Substitutions in a minibinder against a Vms1/Ankzf1 family hydrolase

The starting design was a 65-residue minibinder modelled against a Vms1/Ankzf1 family peptidyl-tRNA hydrolase from Haloferacales, or possibly one domain of it. Its second strand paired with a strand near the target's C-terminus, and its second helix lay across a neighbouring hydrophobic surface. Every structure and outcome here was computed, and no binding was measured.

Target sequence: AQRVRDATVSVFSEPVVGPTPPSAGGRAPLVRRAAPCVALTDDAGVVSVALSPPRQPDDFDRWSDGFDLDPAWFHPTETTAVALVRGDLFALGRYEDGDLEFVEGFESDVKSAHSKGGFSQGRFERIREGQIDDHIDRCHEALDEFLGGGSGAGERAGDDADLVVLGERTVLGEFRDRAALTATVDASGDPETALTEASREFWTTRLYRL

Starting binder: MSEKPVPLDQLLKAIPGVDPDDPEVRETAEEFIEKLRKHIPGVEFDPSQDPDDDEIVIKITYLPS

Predicted structure:
């Protein structure tokens, strides 16, 4: 009887554009769409799949002759904190013993396009921009307090937090410098509920056929 | 014992050109899924039902304890 050998692991951080690695089976368009991904095949060619983990693998464009997966690619660690940010929404939580614990959240008033009414386009844009800026400042203040912005002593200071920021693409840029990871997630509403939904979506790995 | 098997039928559906009823093919797929489960603890494997992307076969979701 034949036994299946360990799957070959392939990791891509960017879409493959040039010649396809032999283990990718010439599926460059699919690998590109799933990127960043971990491609897995077996010696007999029965299984050919790609995984899209929430954490980007550290080592790009490598092949391994074994099942060389890092669990940290797929789930939070003991130092992971998650923030959800939108132009009018903030929610913050941290993982404790594997569970997401809500820390705080708030909503802010931001002028919407349908309430522009009699404002000129310029006045509407100025008011809205100021409201979003104020909201983002408040988000940063909350993060500063949570992470111990003045830095504590020792290994357990808030500076050690592995901060993941999820949310609205137009807002995420304001947080890239302080986040270990950012990702677009379409969750909104009540801060605690939205954070739970955003976190569940982020910590979901998709398995694609190749 | 109470643990539900991962969605083997969904994985087998994603492997074109093989006989999904072949015992060796099924054993291979089961072995692969079990290796994934060992390397990704604390997750649930669910079949994907994404109407917009039927190339997504399985969703692997972190489950808090």
């Amino acid at each position: 009887a034949q036994r299946v050998r360990d799957a070959t692991v392939s990791v891509f951080s960017e879409p493959v554009v040039g010649p396809t690695p032999p283990s990718a089976g010439g599926r460059a368009p699919l690998v590109r769409r799933a990127a960043p991904c971990v491609a897995l095949t077996d010696d007999a060619g029965v299984v050919s799949v790609a995984l899209s983990p929430p954490r980007q693998p550290d080592d790009f464009d490598r092949w391994s002759d074994g099942f060389d997966l890092d669990p940290a690619w797929f789930h939070p660690t003991e130092t992971t904190a998650v923030a959800l940010v939108r132009g009018d929404l903030f929610a913050l939580g941290r993982y404790e013993d594997g569970d997401l614990e809500f820390v705080e959240g708030f909503e802010s008033d931001v002028k919407s396009a349908h309430s522009k009414g009699g404002f000129s386009q310029g006045r509407f844009e100025r008011i809205r921009e100021g409201q979003i800026d104020d909201h983002i400042d408040r988000c940063h203040e909350a993060l500063d307090e949570f992470l111990g912005g003045g830095s504590g002593a020792g290994e357990r200071a808030g500076d050690d937090a592995d901060l993941v920021v999820l949310g609205e693409r137009t807002v995420l840029g304001e947080f890239r410098d302080r986040a270990a990871l950012t990702a677009t997630v379409d969750a909104s509403g009540d801060p605690e509920t939205a954070l739970t939904e955003a976190s569940r979506e982020f910590w979901t790995t998709r398995l694609y056929r190749l | 014992m109470s643990e539900k098997p991962v969605p083997l039928d969904q994985l087998l559906k994603a492997i074109p050109g093989v006989d999904p009823d072949d015992p060796e093919v099924r054993e291979t797929a089961e072995e692969f899924i079990e290796k994934l489960r060992k390397h990704i603890p604390g997750v649930e494997f669910d079949p994907s039902q994404d109407p917009d992307d039927d190339e997504i076969v399985i969703k692997i979701t972190y489950l808090p304890s």

Substitutions are all in the binder. Each variant was made from, and compared with, the best design up to that point, called the reference.

1. With P41R in the binder, predicted affinity fell. The loop proline had grazed target P71 and H75, whereas arginine found no lasting partner. The pose shifted, and among other rearrangements binder F32 lost target L40. Proline may have mattered by holding the loop's shape.

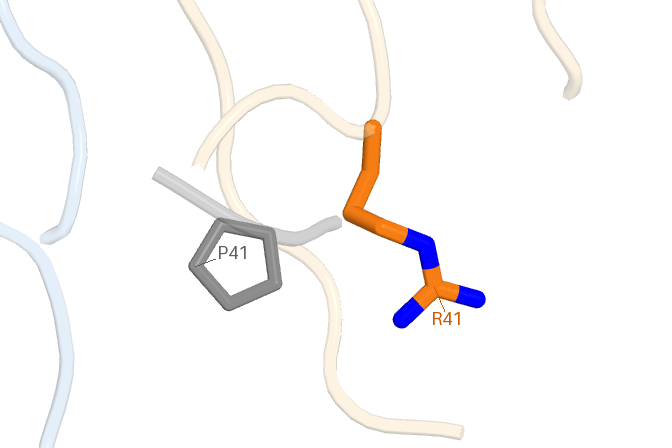
P41R with the old binder laid onto the new pose, the old side chain gray and the new one orange; target residues, blue in the close-ups, are too distant to appear here. The close-ups each come from a single predicted structure, whose polar contacts are dashed; the text follows the consensus of the predictions, so the two can differ.

2. F32V was predicted to bind far more weakly. The phenylalanine on helix 2 had rested against target L40, V47, V49 and F67, and the variant could not be placed reliably. Valine was probably too short to fill this hydrophobic patch, and its branching near the backbone suits helices poorly.

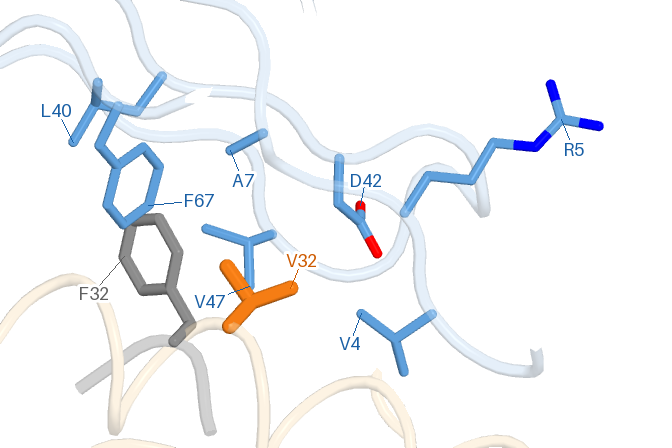
F32V with target L40, V47 and F67 among the residues shown.

3. The computed effect of V57I on binding was positive. This strand 2 position kept its backbone hydrogen bonding and packing with target L207, and isoleucine also reached target R209. The extra carbon plausibly added contact while retaining the branched shape that strands favor. Elsewhere, binder I40 gained target L69, and binder P41 made a backbone hydrogen bond to target H75. This variant became the reference.

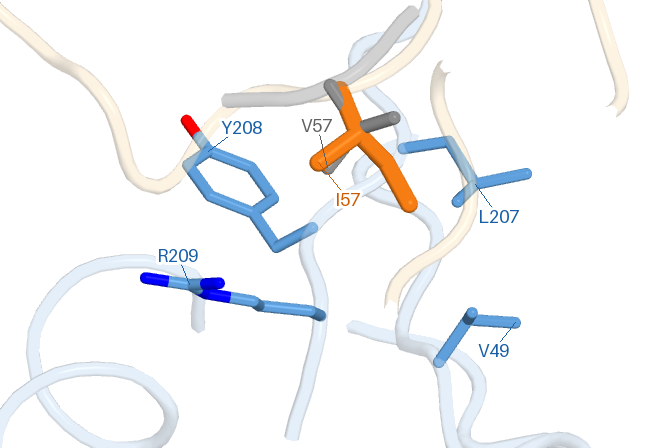
V57I beside target V49, L207, Y208 and R209.

4. Given T28L/F32V, the model expected greatly diminished binding. On helix 2, T28 had touched target D42 and V46 while F32 covered the hydrophobic patch. No dependable pose emerged. F32V had done as badly alone, so little could be learned about leucine at 28.

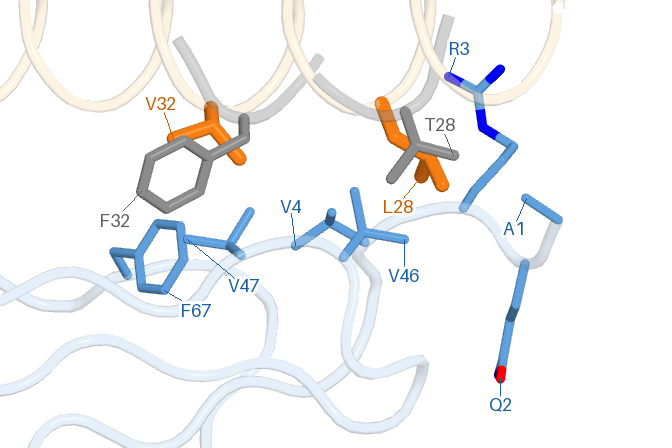
T28L/F32V with target V4, V46, V47 and F67.

5. The L36Y variant was modelled as much weaker than the reference. Leucine on helix 2 had lain against target F67, and with tyrosine the binder's placement became uncertain. A bulky ring with a polar hydroxyl may not have fitted this nonpolar space.

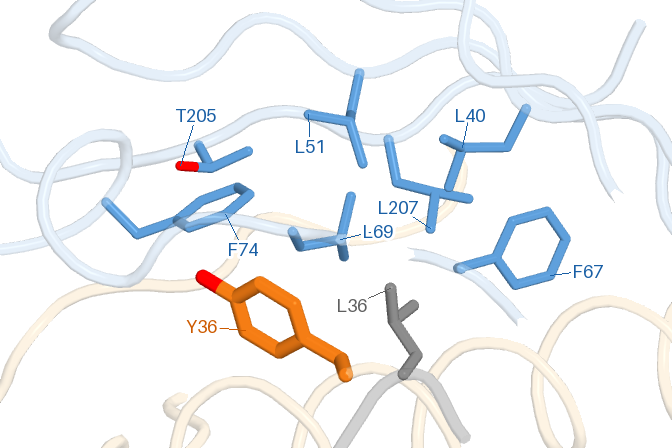
L36Y among target L40, L51, F67, L69 and L207.

6. When F32W/I40T/E55K went in, predicted affinity dropped sharply. Binder F32 had occupied the hydrophobic patch, loop residue I40 had met target L69 and F74, and E55 had bonded through its backbone to target R209. The model settled on no convincing complex. Crowding by tryptophan, lost hydrophobic contact with threonine, or repulsion between lysine and nearby target arginines could each have contributed.

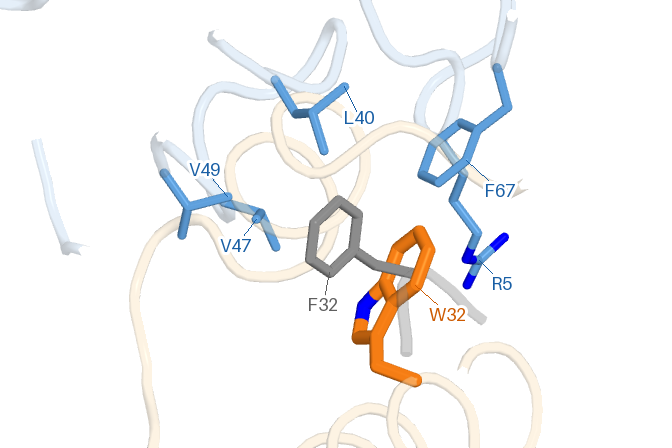
F32W laid onto the earlier design's pose, with target L40, V47, V49 and F67.

7. Y62V/P64K came out far lower in predicted affinity. At the end of strand 2, Y62 had contacted target H75, P76 and G98 and hydrogen-bonded to the backbones of G98 and W203, while binder P64 touched target D99. The new pose was unreliable. Valine has neither tyrosine's ring nor its hydroxyl, a plausible cause that could not be separated from the loss of proline.

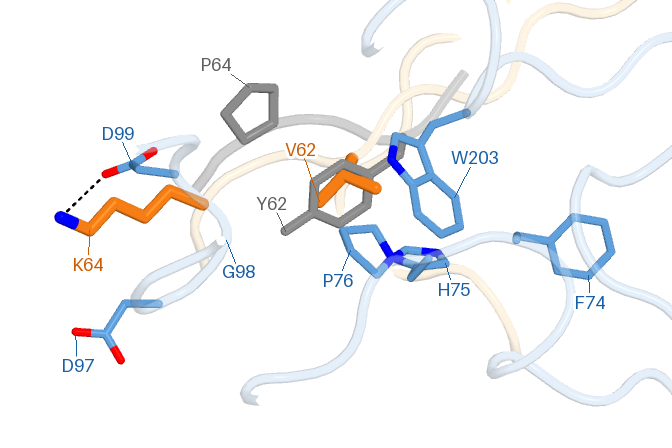
Y62V/P64K near target H75, P76, G98, D99 and W203.

8. The modelled effect of L36I/I40Y/S65N was strongly negative. Binder L36 and I40 had covered target F67, L69 and F74, and the terminal S65 had made a backbone hydrogen bond to target D99. No trustworthy arrangement was found. Reshaping two neighbouring hydrophobic side chains may have spoiled their fit, though neither change was tested alone.

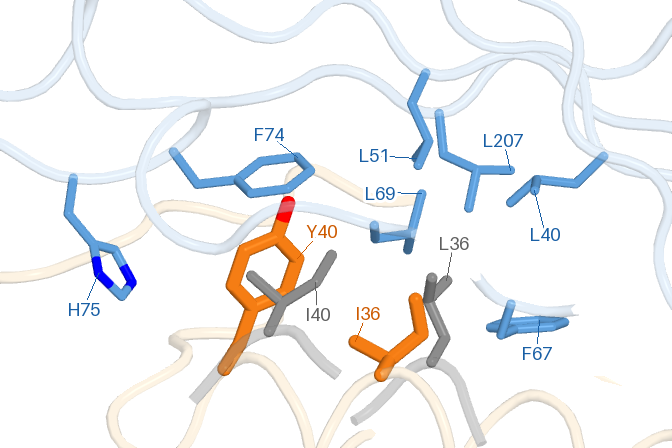
L36I and I40Y laid onto the earlier design's pose, with target F67, L69 and F74.

9. With I60N, expected binding was severely diminished. This strand 2 residue had paired through its backbone with target T205, and the variant had no well-defined pose. That contact does not explain the loss, since asparagine could make it too. Asparagine may have destabilized the strand or brought a polar group into nonpolar surroundings.

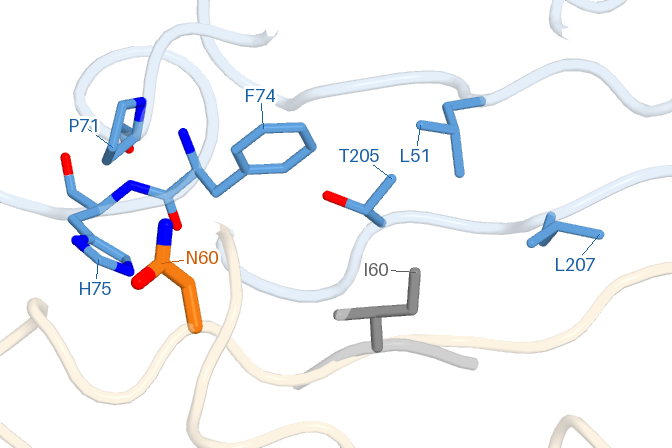
I60N laid onto the earlier design's pose, near target L51, F74, T205 and L207.

10. For L36M/P41Y, computed binding was far weaker than the reference's. Binder L36 had met target F67, and P41 had both touched and hydrogen-bonded to target H75. The binder could no longer be positioned with confidence. Methionine's flexibility or the loss of the rigid proline might have been responsible.

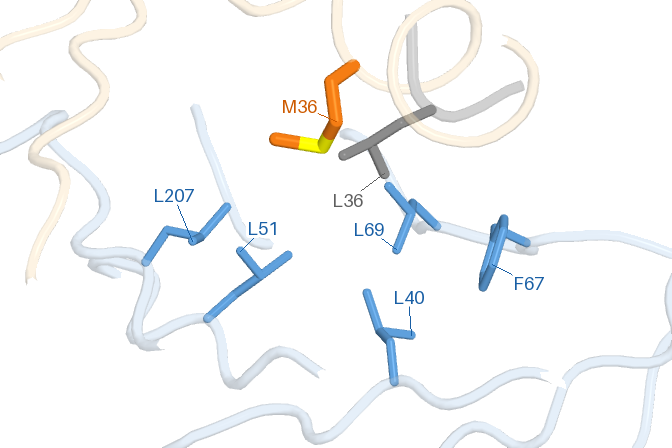
L36M with target L40, L51, F67, L69 and L207.

11. Introducing I60Q/Y62T lowered predicted affinity steeply. These residues had paired strand 2 with target T205 and W203, with the tyrosine also lying against target H75 and P76. The prediction gave no credible pose. A polar residue at 60 and a small one at 62 echoed earlier losses, but their shares were unresolved.

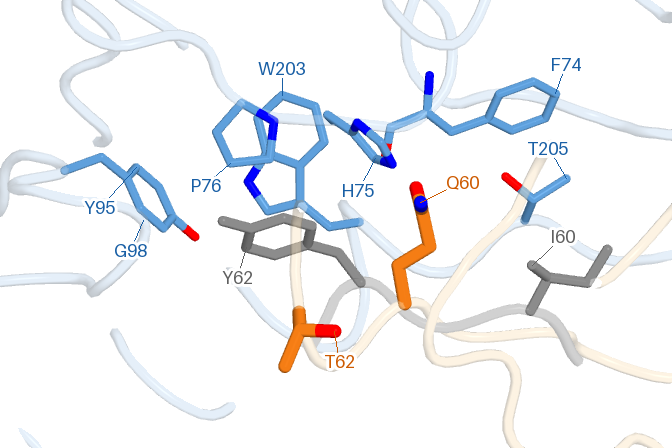
I60Q/Y62T laid onto the earlier design's pose, with target H75, P76, W203 and T205.

12. P41T/K59G registered a large fall in modelled affinity. Binder P41 had engaged target H75, and K59 on strand 2 had leaned on target T204. How the variant sat was left uncertain. Both substitutions loosen the backbone, and glycine also removes the side chain, so either could have unsettled the interface.

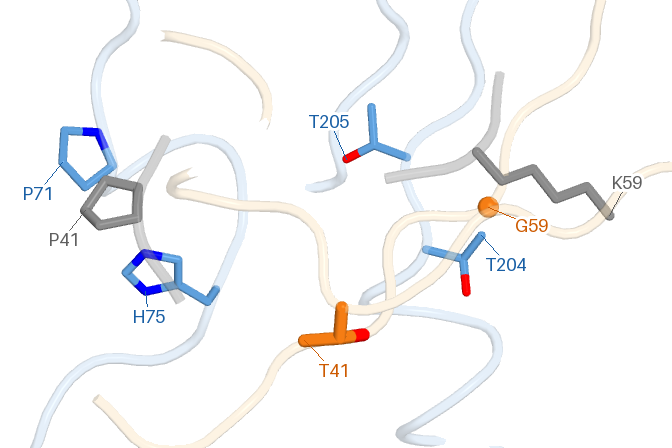
P41T/K59G near target P71, H75, T204 and T205.

13. P16A/T28R had a positive effect on predicted binding. On helix 1, alanine only brushed target R209, where proline had packed, and binder A14 gained a backbone hydrogen bond to it. On helix 2, arginine kept threonine's contact with target V46 and formed salt bridges to target D42 and D43, despite approaching the like charge of target R5. Pairing with this acidic loop is a likely explanation, although P16A may have helped. Both substitutions entered the reference.

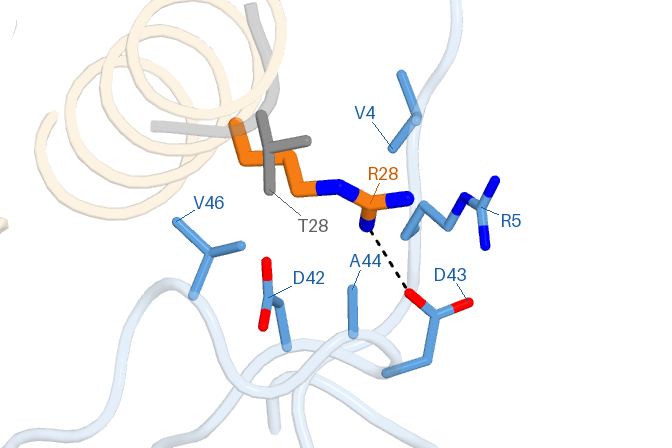
T28R beside target R5, D42, D43, A44 and V46.

14. Given F32L/V43H/L63E, the model expected improved binding. Leucine at 32 kept target L40 and V49, gave up V47 and F67, and gained F12. On strand 1, where valine had made no steady contact, histidine lay against target F74 and H75 and hydrogen-bonded to the F74 backbone. Glutamate at 63 turned a glancing contact with target R200 into a salt bridge. All three were carried forward. Their separate effects were unknown, but leucine apparently reached the patch well enough.

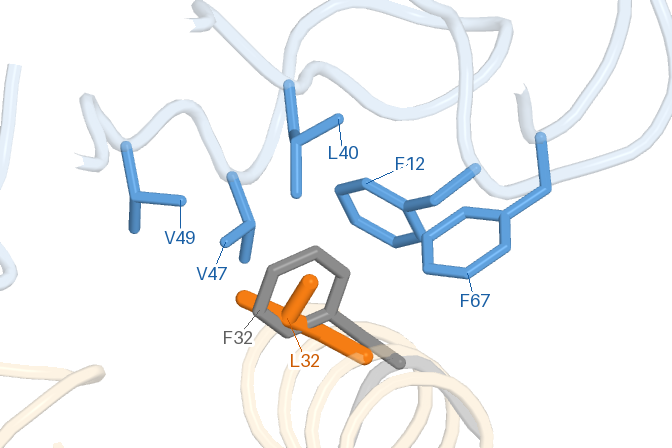
F32L with target F12, L40, V47, V49 and F67.

15. The G17N/H39L variant was predicted to bind much more weakly than the reference. The loop glycine had only skimmed target R209, while asparagine hydrogen-bonded to the backbones of target G45 and V46. On helix 2, leucine at 39 kept target L69 and P71 and gained F74, but lost F67 and histidine's hydrogen bond to the L69 backbone. Binder I15 also lost its bond to target R209. Those losses may have outweighed the gains, though the contacts do not clearly account for so large a fall.

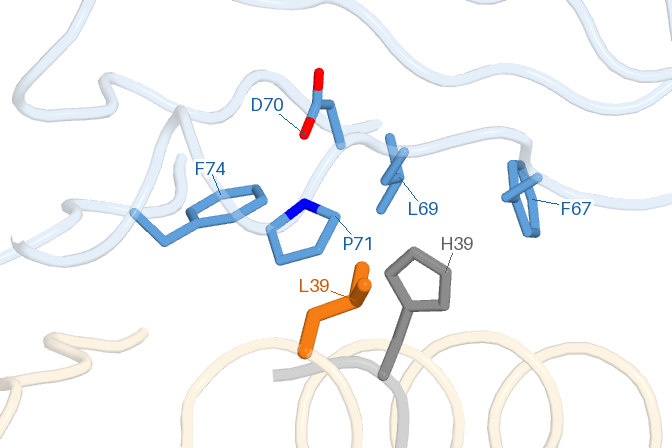
H39L beside target F67, L69, P71 and F74.

16. With L36Y/D53S, computed affinity fell a long way. Binder L36 had lightly touched target L40, L51, F67, L69 and L207, and loop residue D53 had formed a salt bridge with target R33. No reliable complex resulted. L36Y alone had been similarly damaging, so the value of the salt bridge remained unknown.

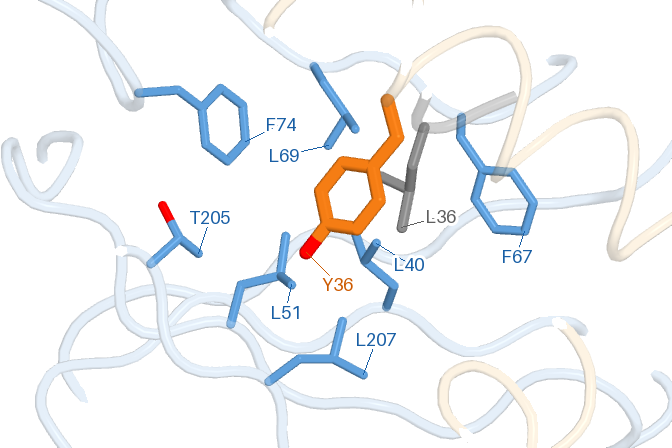
L36Y with target L40, L51, F67, L69, F74 and L207.

17. S65N left predicted affinity about level. The terminal serine had been in faint contact with target D99, and asparagine hydrogen-bonded to it. A bond at a mobile chain end probably adds little, and the reference was kept. This also suggested that the loss in variant 8 lay with L36I or I40Y.

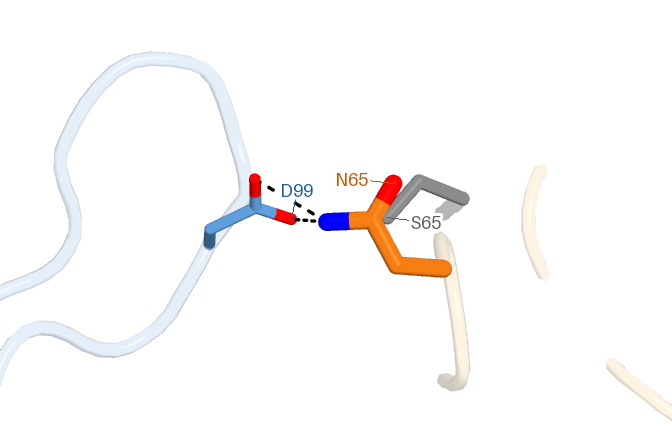
S65N next to target D99.

The best design was variant 14, which carried P16A/T28R/F32L/V43H/V57I/L63E. Its predicted binding was far better than the starting design's, and its interface was modelled with confidence.

Final binder: MSEKPVPLDQLLKAIAGVDPDDPEVRERAEELIEKLRKHIPGHEFDPSQDPDDDEIIIKITYEPS

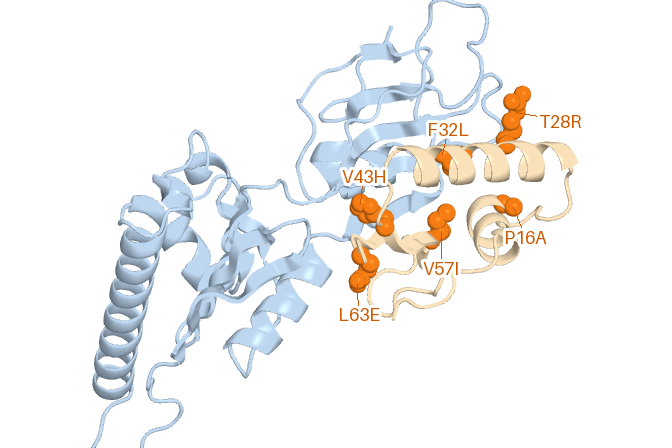
The final complex, with the target pale blue, the binder pale orange and the side chains that differ from the start as orange spheres.

The predictions favor a binder strand paired with target W203, T205 and L207, carrying isoleucine at binder positions 57 and 60 and tyrosine at 62 against target H75 and P76. Over the target's hydrophobic surface of L40, V49, F67, L69 and F74, they favor leucine or phenylalanine at binder 32, leucine at 36 and isoleucine at 40. Around that core they favor arginine at binder 28 for target D42 and D43, glutamate at 63 for target R200, and histidines at 39 and 43 to bond with the target backbone, though none of these was tested alone.

The clearest things to avoid, on these predictions, are valine at binder 32, tyrosine at 36, asparagine at 60 and arginine at 41. Every variant that replaced binder L36, I40, P41, I60 or Y62 was predicted to bind more weakly, often with other substitutions present, so those residues are the safest to keep.